The target, a WXG100 family type VII secretion target from Blautia: MEINSKDIKMNVLPNELDIKAQEAATAIFEMEQLLANVQDTVNRTEYYWNGEAAEINRKVFLEQKEDMEAILSRLKEYPETLRKVANIYRETEEKPKAEPWSSNLIE

The starting binder, an antibody Fv: VH: QVQLVQSGAEVKKPGASVKVSCKASGYTLTVYWMHWVRQAPGQGLEWMGWIHAKSGITNYAQKVQGRVTMTADTSTSTAYMDLRSLRSDDTAVYYCARLDLFLGLDVWGQGTTVTVSS VL: DIVMTQTPLSLSVTPGQPASISCKSSQSLPPFEFLNLLYWYLQKPGQPPQLLIYEVSNRFSGVPDRFSGSGSGTDFTLKISRVEAEDVGIYYCMQRIRYRSTFGQGTKVEIK

The predicted pose of the binder on its target:
Amino acid sequence: MEINSKDIKMNVLPNELDIKAQEAATAIFEMEQLLANVQDTVNRTEYYWNGEAAEINRKVFLEQKEDMEAILSRLKEYPETLRKVANIYRETEEKPKAEPWSSNLIE
Amino acid sequence: QVQLVQSGAEVKKPGASVKVSCKASGYTLTVYWMHWVRQAPGQGLEWMGWIHAKSGITNYAQKVQGRVTMTADTSTSTAYMDLRSLRSDDTAVYYCARLDLFLGLDVWGQGTTVTVSS
Amino acid sequence: DIVMTQTPLSLSVTPGQPASISCKSSQSLPPFEFLNLLYWYLQKPGQPPQLLIYEVSNRFSGVPDRFSGSGSGTDFTLKISRVEAEDVGIYYCMQRIRYRSTFGQGTKVEIK
């Protein structure tokens, strides 16, 4: 088995990539929750604020929400990429074991 | 190897408290979220809540709100779930599970049986 | 909280035949743009649950390709193209939007 573990270790630590991926994913998750909370608040204004100005305000928010969702979607590619790269480095350093589905539960 | 190892089985009387531990190894506890899930005999899985060990922030299921406290000790890489004012319907196997924000609950503890009986 | 309703609750399958499990949510679940938050777990007899499918349709590492997930909105499905003896157990769907998780009631899969 030929492994280039020295080259990989000198440049990248897979566990550090996992940490950065989870930290980035946590930040994106917090932004998604904040956006959802703001959406709920905006939706509730329908019960007591109506008319042309209210409708314009809710439409502007929807447009801004769509822009933010697009940004968040692109941002989550970053932690996904870091996780994939970490897995590639692990596979280069370790030979994957082929095990039956049932044997992976407790290890 | 990523692993969650829980404390042993407990037998309690109604009105008592139980504190289940969950020792994490092979990863940094503060990077991931820790969930607690229970399963009464012959029943399905019931989510109890989570803790984010780095911030100490928690979120609890409505059914156990007010009776549960989840904590983490980062120096020992151990999460805890403390359930107070036990009732017979709290009899269950209690699981800790690590949340990966992309994969979900990817690593589970072996479970801790808590029996509440007179 | 969001209620997850599975059907059927029990399923008896001849080996080699397909199986299908439905999971319906009481509210529409967010689309992929915010990390689609629907998961499937298998709990084999005497074992803790194990992750099977994440984000509606992605197989977890080591999960055979006979398992597939699909769905959107309120309706989600897990399919097993050919049931094997090792697939016996209770299958749960789970959602985790808005910091809160709920599981379906479980579907017990048995071999005839």

Nothing here was measured: the structures were predicted, and the effect of each replacement was inferred from the computed interface. Binder residues carry H: or L: for the heavy or light chain, and target residues have no prefix. Numbering is sequential along each chain.

The site was a helical surface formed by two stretches, D18 to D40 and E69 to R83. It mixed nonpolar residues such as I19, A25, F29, L72 and P79 with polar and charged ones such as Q22, E32, D40, E69 and R83.

## Round 1

H:W33->L replaced a CDR-H1 tryptophan that rested on T26 and F29. Relative to the starting design, it seemed to leave predicted complex formation unaffected, and it was not kept. The leucine touched only F29 and the pose shifted, breaking the salt bridge from L:R98 to D40. New hydrogen bonds from the H:V31 backbone to Q22 and T26 may have offset the losses.

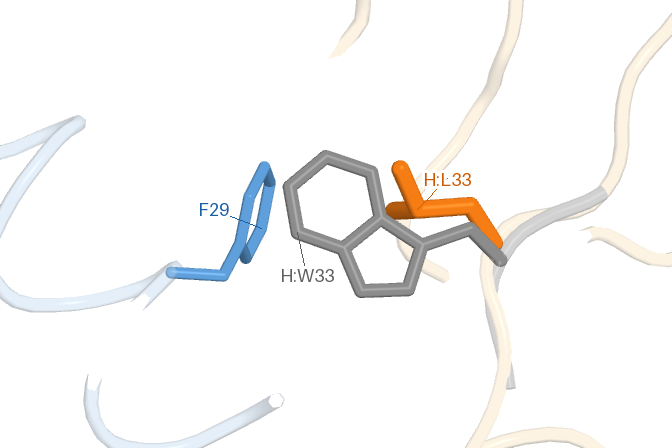
H:W33->L beside F29, with the old binder laid onto the new pose, the old side chain in gray, the new one in orange and the target in blue. These views use one predicted model apiece and draw its polar contacts as dashes; the text goes by what most predictions agree on, which may be fewer bonds.

## Round 2

H:Y32->N changed the neighbouring tyrosine, which lay against Q22. Assessed against the target, the variant showed a loss in predicted affinity. It could not be placed reliably, but asparagine was probably too small to cover Q22 as the ring had.

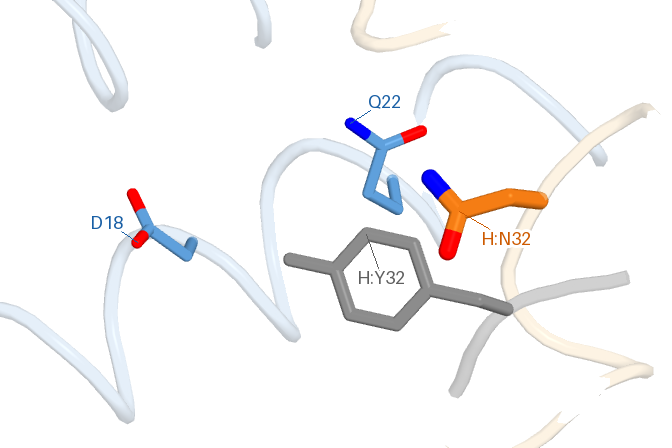
H:Y32->N with D18 and Q22.

## Round 3

H:V31->Q altered the CDR-H1 valine that touched I19 and Q22. The likely effect, as modelled, was weaker binding. No dependable pose emerged, though a polar amide may have been a poor partner for the hydrocarbon side chain of I19.

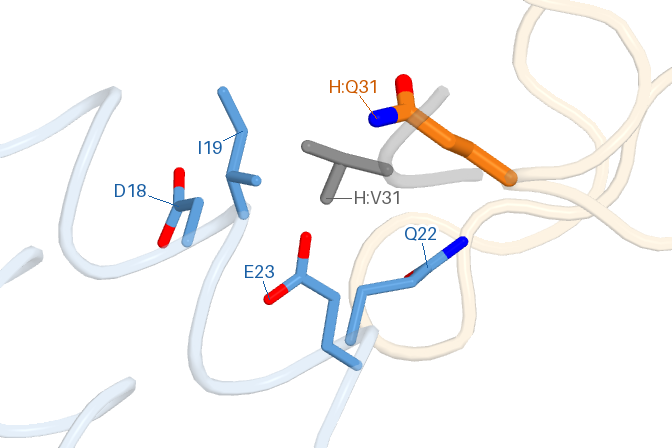
H:V31->Q with D18, I19, Q22 and E23.

## Round 4

H:F102->Q replaced a CDR-H3 ring seated against A25, P79, E80 and R83. This was expected to weaken the complex. The new arrangement was uncertain, but a flexible, polar glutamine presumably could not supply the broad nonpolar face of phenylalanine.

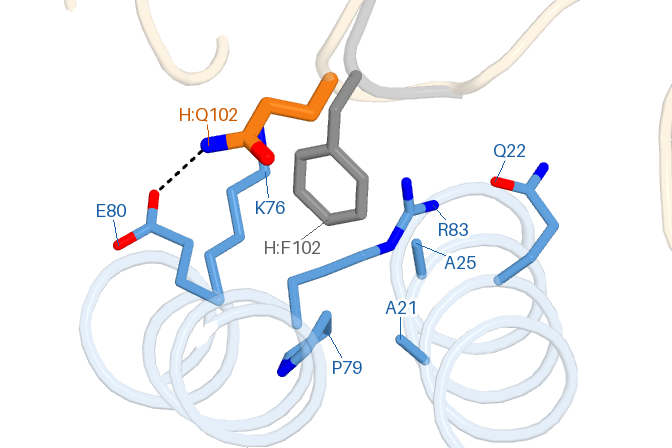
H:F102->Q among target residues including A25, P79, E80 and R83.

## Round 5

H:V31->I added one carbon to the valine beside I19 and Q22. This variant was predicted to bind about the same, so the starting design stayed. Isoleucine still touched I19 in a shifted pose, where H:H52 reached T26 and L:R98 lost its salt bridge. Either branched, nonpolar side chain appeared to serve.

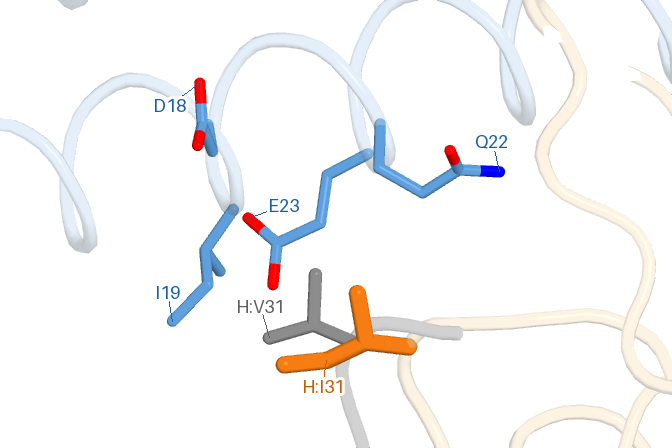
H:V31->I with D18, I19, Q22 and E23.

## Round 6

H:W33->Y exchanged the tryptophan on T26 and F29 for another aromatic residue. Per the model, it probably enhanced recognition of the target, and the variant became the best design so far. Tyrosine held both contacts, while the pose shifted and H:F102 reached Q22. The smaller ring may have let the binder settle better while still covering T26, which leucine had not done.

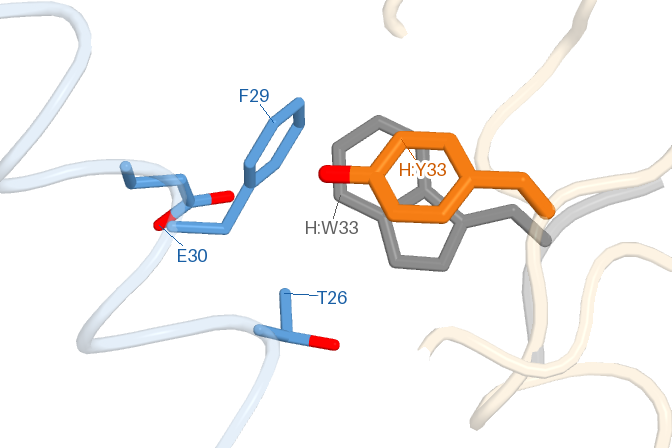
H:W33->Y with T26, F29 and E30.

## Round 7

H:V31->N replaced the valine, which now touched only I19. Relative to the best design so far, it seemed to strongly disfavor complex formation in the model. The pose was unresolved, but the result echoed glutamine and suggested that I19 needed a nonpolar neighbour.

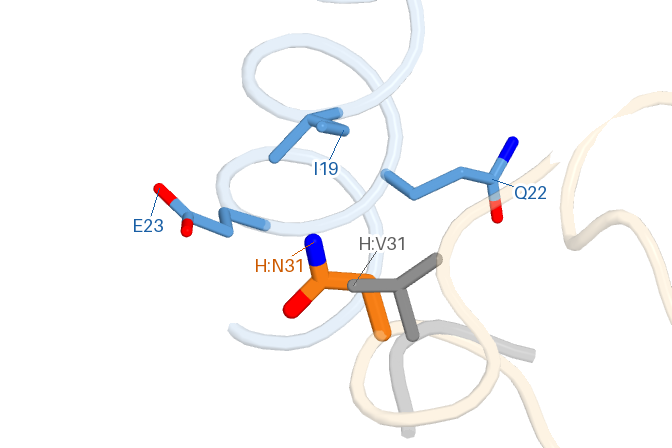
H:V31->N with I19, Q22 and E23.

## Round 8

H:F102->G removed the ring that now lay among A21, Q22, A25, P79, E80 and R83. The variant showed a large loss in computed affinity and had no trustworthy pose. Glycine probably left that patch uncovered, and may also have loosened CDR-H3.

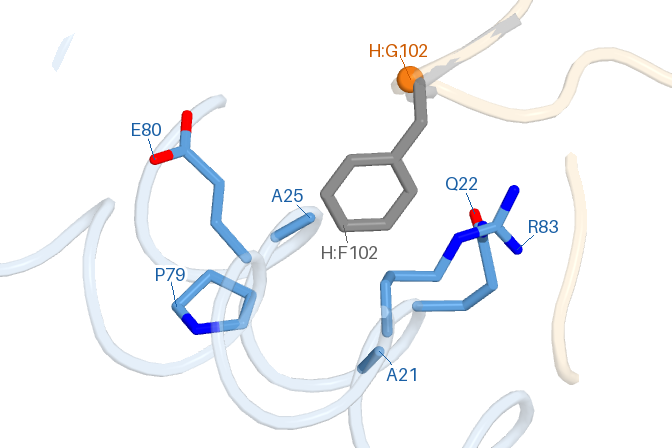
H:F102->G laid onto the earlier design's pose, with A21, Q22, A25, P79, E80 and R83.

## Round 9

H:F102->R put a positive charge in place of the same ring, between A25 and P79. The predicted effect was much weaker binding, with no reliable placement. Although E80 offered an opposite charge, arginine was probably costly to bury on nonpolar surface next to R83.

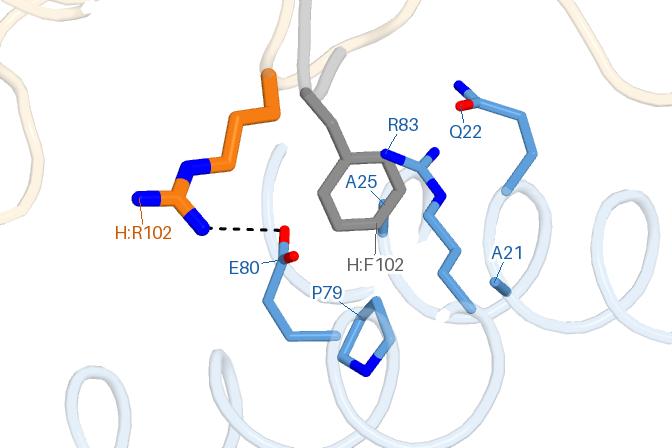
H:F102->R with A21, Q22, A25, P79, E80 and R83.

## Round 10

L:R98->M replaced a CDR-L3 arginine that touched A36 and formed a salt bridge with D40. It was expected to leave the strength of the complex about unchanged, and was not kept. Methionine found no stable contact, and L:F34 lost touch with K76. The salt bridge apparently added little, as is common for charge pairs exposed to water.

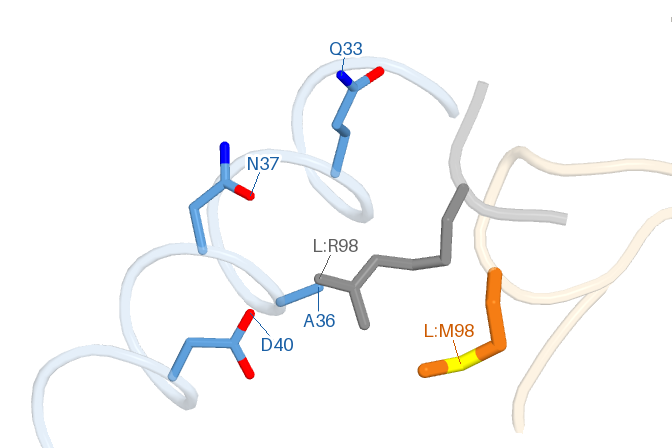
L:R98->M with Q33, A36, N37 and D40.

## Round 11

H:L29->F enlarged a CDR-H1 residue that had no lasting target contact. The variant was predicted to bind about as well, and was set aside. Phenylalanine also stayed off the target. Elsewhere, H:T28 met I19 and L:Y99 hydrogen-bonded to the backbone of F29, without evident benefit.

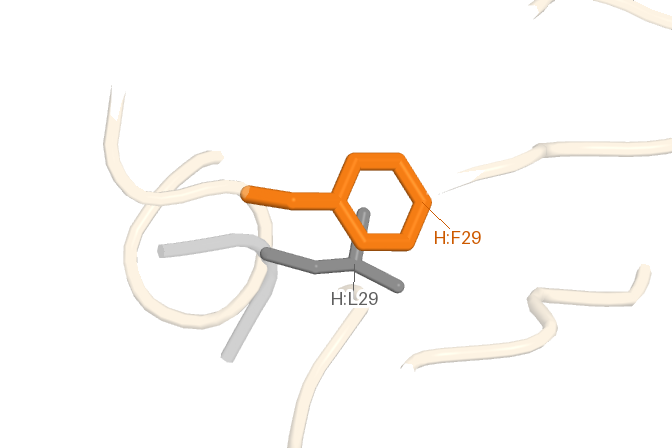
H:L29->F, with no target residue near enough to draw.

## Round 12

H:L101->K changed a CDR-H3 leucine that lay on A25 and T26 and hydrogen-bonded to Q22 through its backbone. Per the model, it probably impaired recognition severely. No clear pose was found, but a charge pressed against this uncharged part of the helix would likely shed water without gaining a partner.

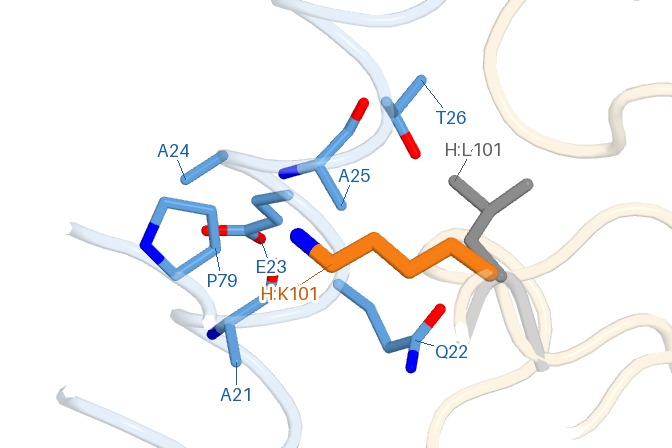
H:L101->K laid onto the earlier design's pose, with target residues including Q22, A25 and T26.

## Round 13

L:R98->G removed the side chain that reached A36 and D40. Relative to the best design so far, predicted complex formation seemed unaffected, and arginine stayed. Glycine only grazed F29, and L:F34 again lost K76. As with methionine, this suggested that the arginine was dispensable.

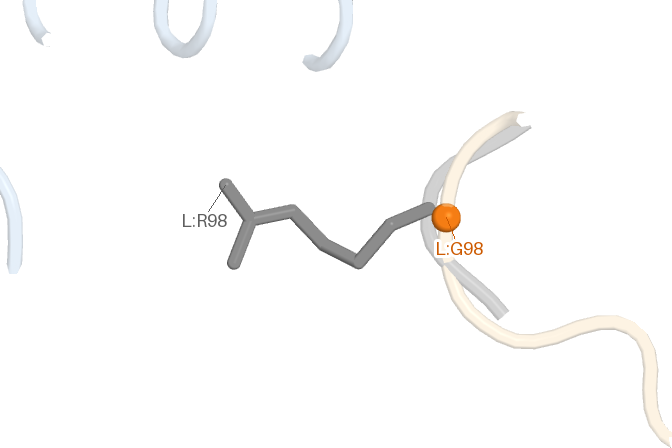
L:R98->G, with the old binder laid onto the new pose and no target residue near enough to draw.

## Round 14

L:E33->V replaced a CDR-L1 glutamate that had no consistent contact, although it had sat near E69 in the starting design. The variant showed a gain in predicted affinity and was carried forward with H:W33->Y. Valine just brushed E32, while the adjacent L:F34 gained contacts with A25 and I28. Removing a negative charge near the acidic E32 and E69 may have let the loop lie closer.

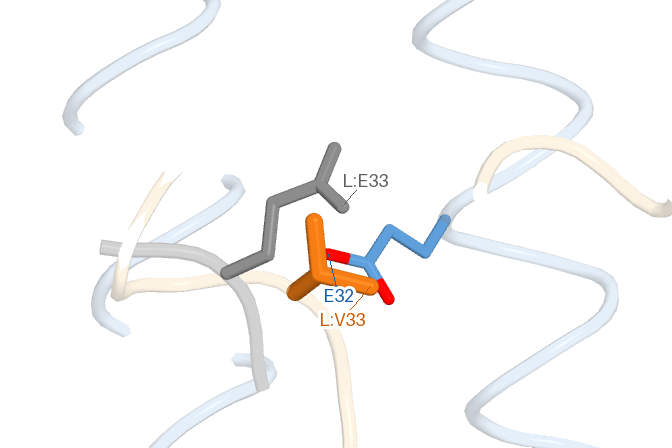
L:E33->V beside E32.

## Round 15

H:L29->F was tried on this new background, where the leucine still made no stable target contact. The likely effect was that modelled binding grew neither stronger nor weaker, and leucine was retained. No contacts changed, consistent with a position outside the interface.

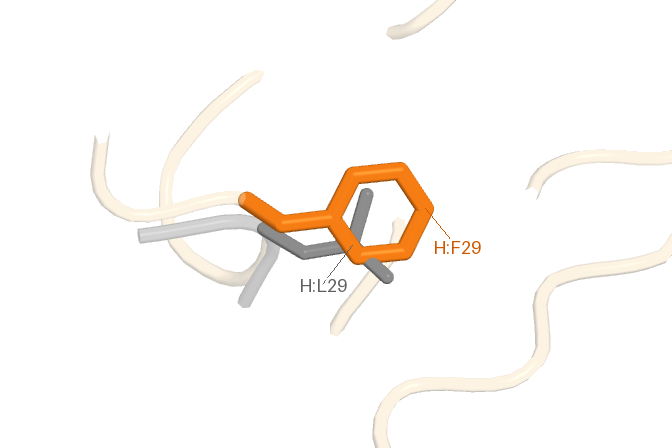
H:L29->F, with no target residue within drawing distance.

## Round 16

H:L101->H replaced the leucine on A25 and T26, whose backbone bonded to Q22. The complex was expected to be about as stable, and the replacement was not kept. Histidine preserved those contacts, touched F29 and hydrogen-bonded to T26. The L:I97 backbone also bonded to Q33, but H:Y33 lost F29. Unlike lysine, histidine can readily remain neutral, which may explain why it was tolerated.

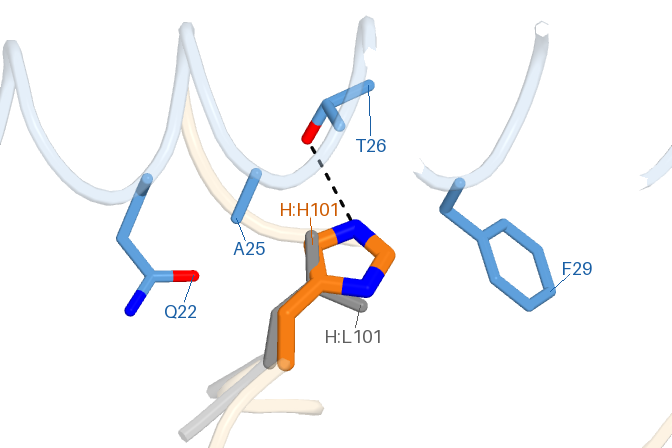
H:L101->H with Q22, A25, T26 and F29.

## Round 17

L:I97->D put an acid in place of a CDR-L3 isoleucine with no persistent target contact. This variant was predicted to bind better and was kept. Aspartate scarcely reached F29, but L:F32 gained contact with L72, L:L35 with F29 and L:R98 with Q33, while H:D100 lost its hydrogen bond to Q22. The aspartate's own contacts did not explain the gain, which may have come from a resettling of the light-chain loops.

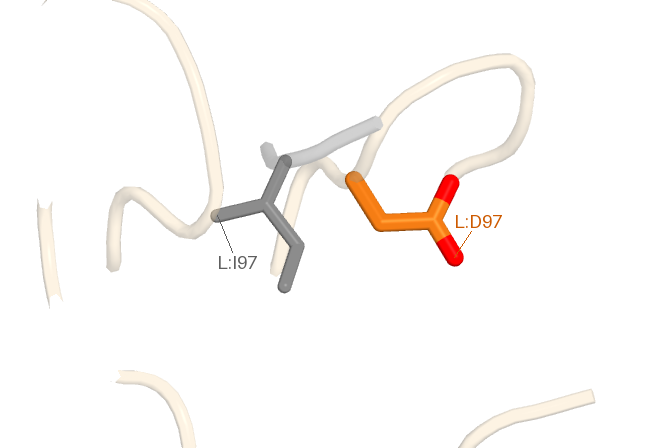
L:I97->D, with no target residue near enough to draw.

## The best design and the target's preferences

The best design overall was H:W33->Y + L:E33->V + L:I97->D: VH: QVQLVQSGAEVKKPGASVKVSCKASGYTLTVYYMHWVRQAPGQGLEWMGWIHAKSGITNYAQKVQGRVTMTADTSTSTAYMDLRSLRSDDTAVYYCARLDLFLGLDVWGQGTTVTVSS VL: DIVMTQTPLSLSVTPGQPASISCKSSQSLPPFVFLNLLYWYLQKPGQPPQLLIYEVSNRFSGVPDRFSGSGSGTDFTLKISRVEAEDVGIYYCMQRDRYRSTFGQGTKVEIK

It ranked far above the starting design, and its interface was predicted with confidence.

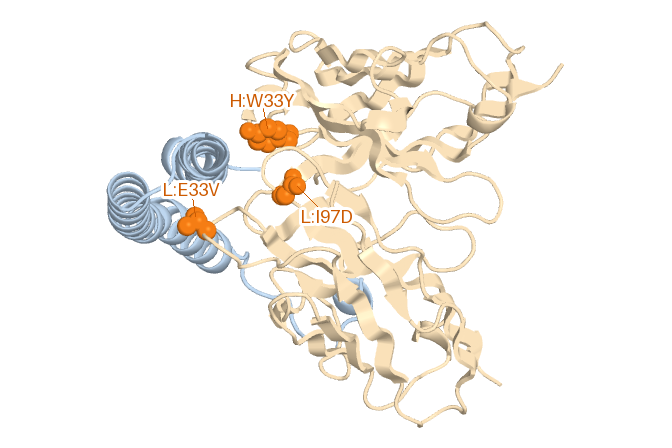
The whole final complex, with the target in pale blue, the binder in pale orange and the side chains of H:W33->Y + L:E33->V + L:I97->D as orange spheres.

In the heavy chain, the predictions favored a largely nonpolar core. H:F102 covered A21, A25 and P79, and glutamine, glycine and arginine all fared worse there. H:L101 could be leucine or histidine, with its backbone bonded to Q22. In CDR-H1, the preferences were valine or isoleucine at H:31 against I19, tyrosine over asparagine at H:32 against Q22, and tyrosine over tryptophan or leucine at H:33 against T26 and F29.

In the light chain, they favored valine over glutamate at L:33, completing a nonpolar run from L:F32 to L:L35 across I28, F29, E32, L72 and K76. Aspartate was preferred to isoleucine at L:97, probably for indirect reasons. Salt bridges from H:D100 to R83 and from L:E55 to K76 were present but untested, while L:R98 and H:L29 tolerated the replacements tried.

Overall, the predictions favored keeping aromatic and aliphatic side chains on the helices, while avoiding amides at H:31, positive charge at H:101 or H:102, loss of the rings at H:32 or H:102, and negative charge at L:33.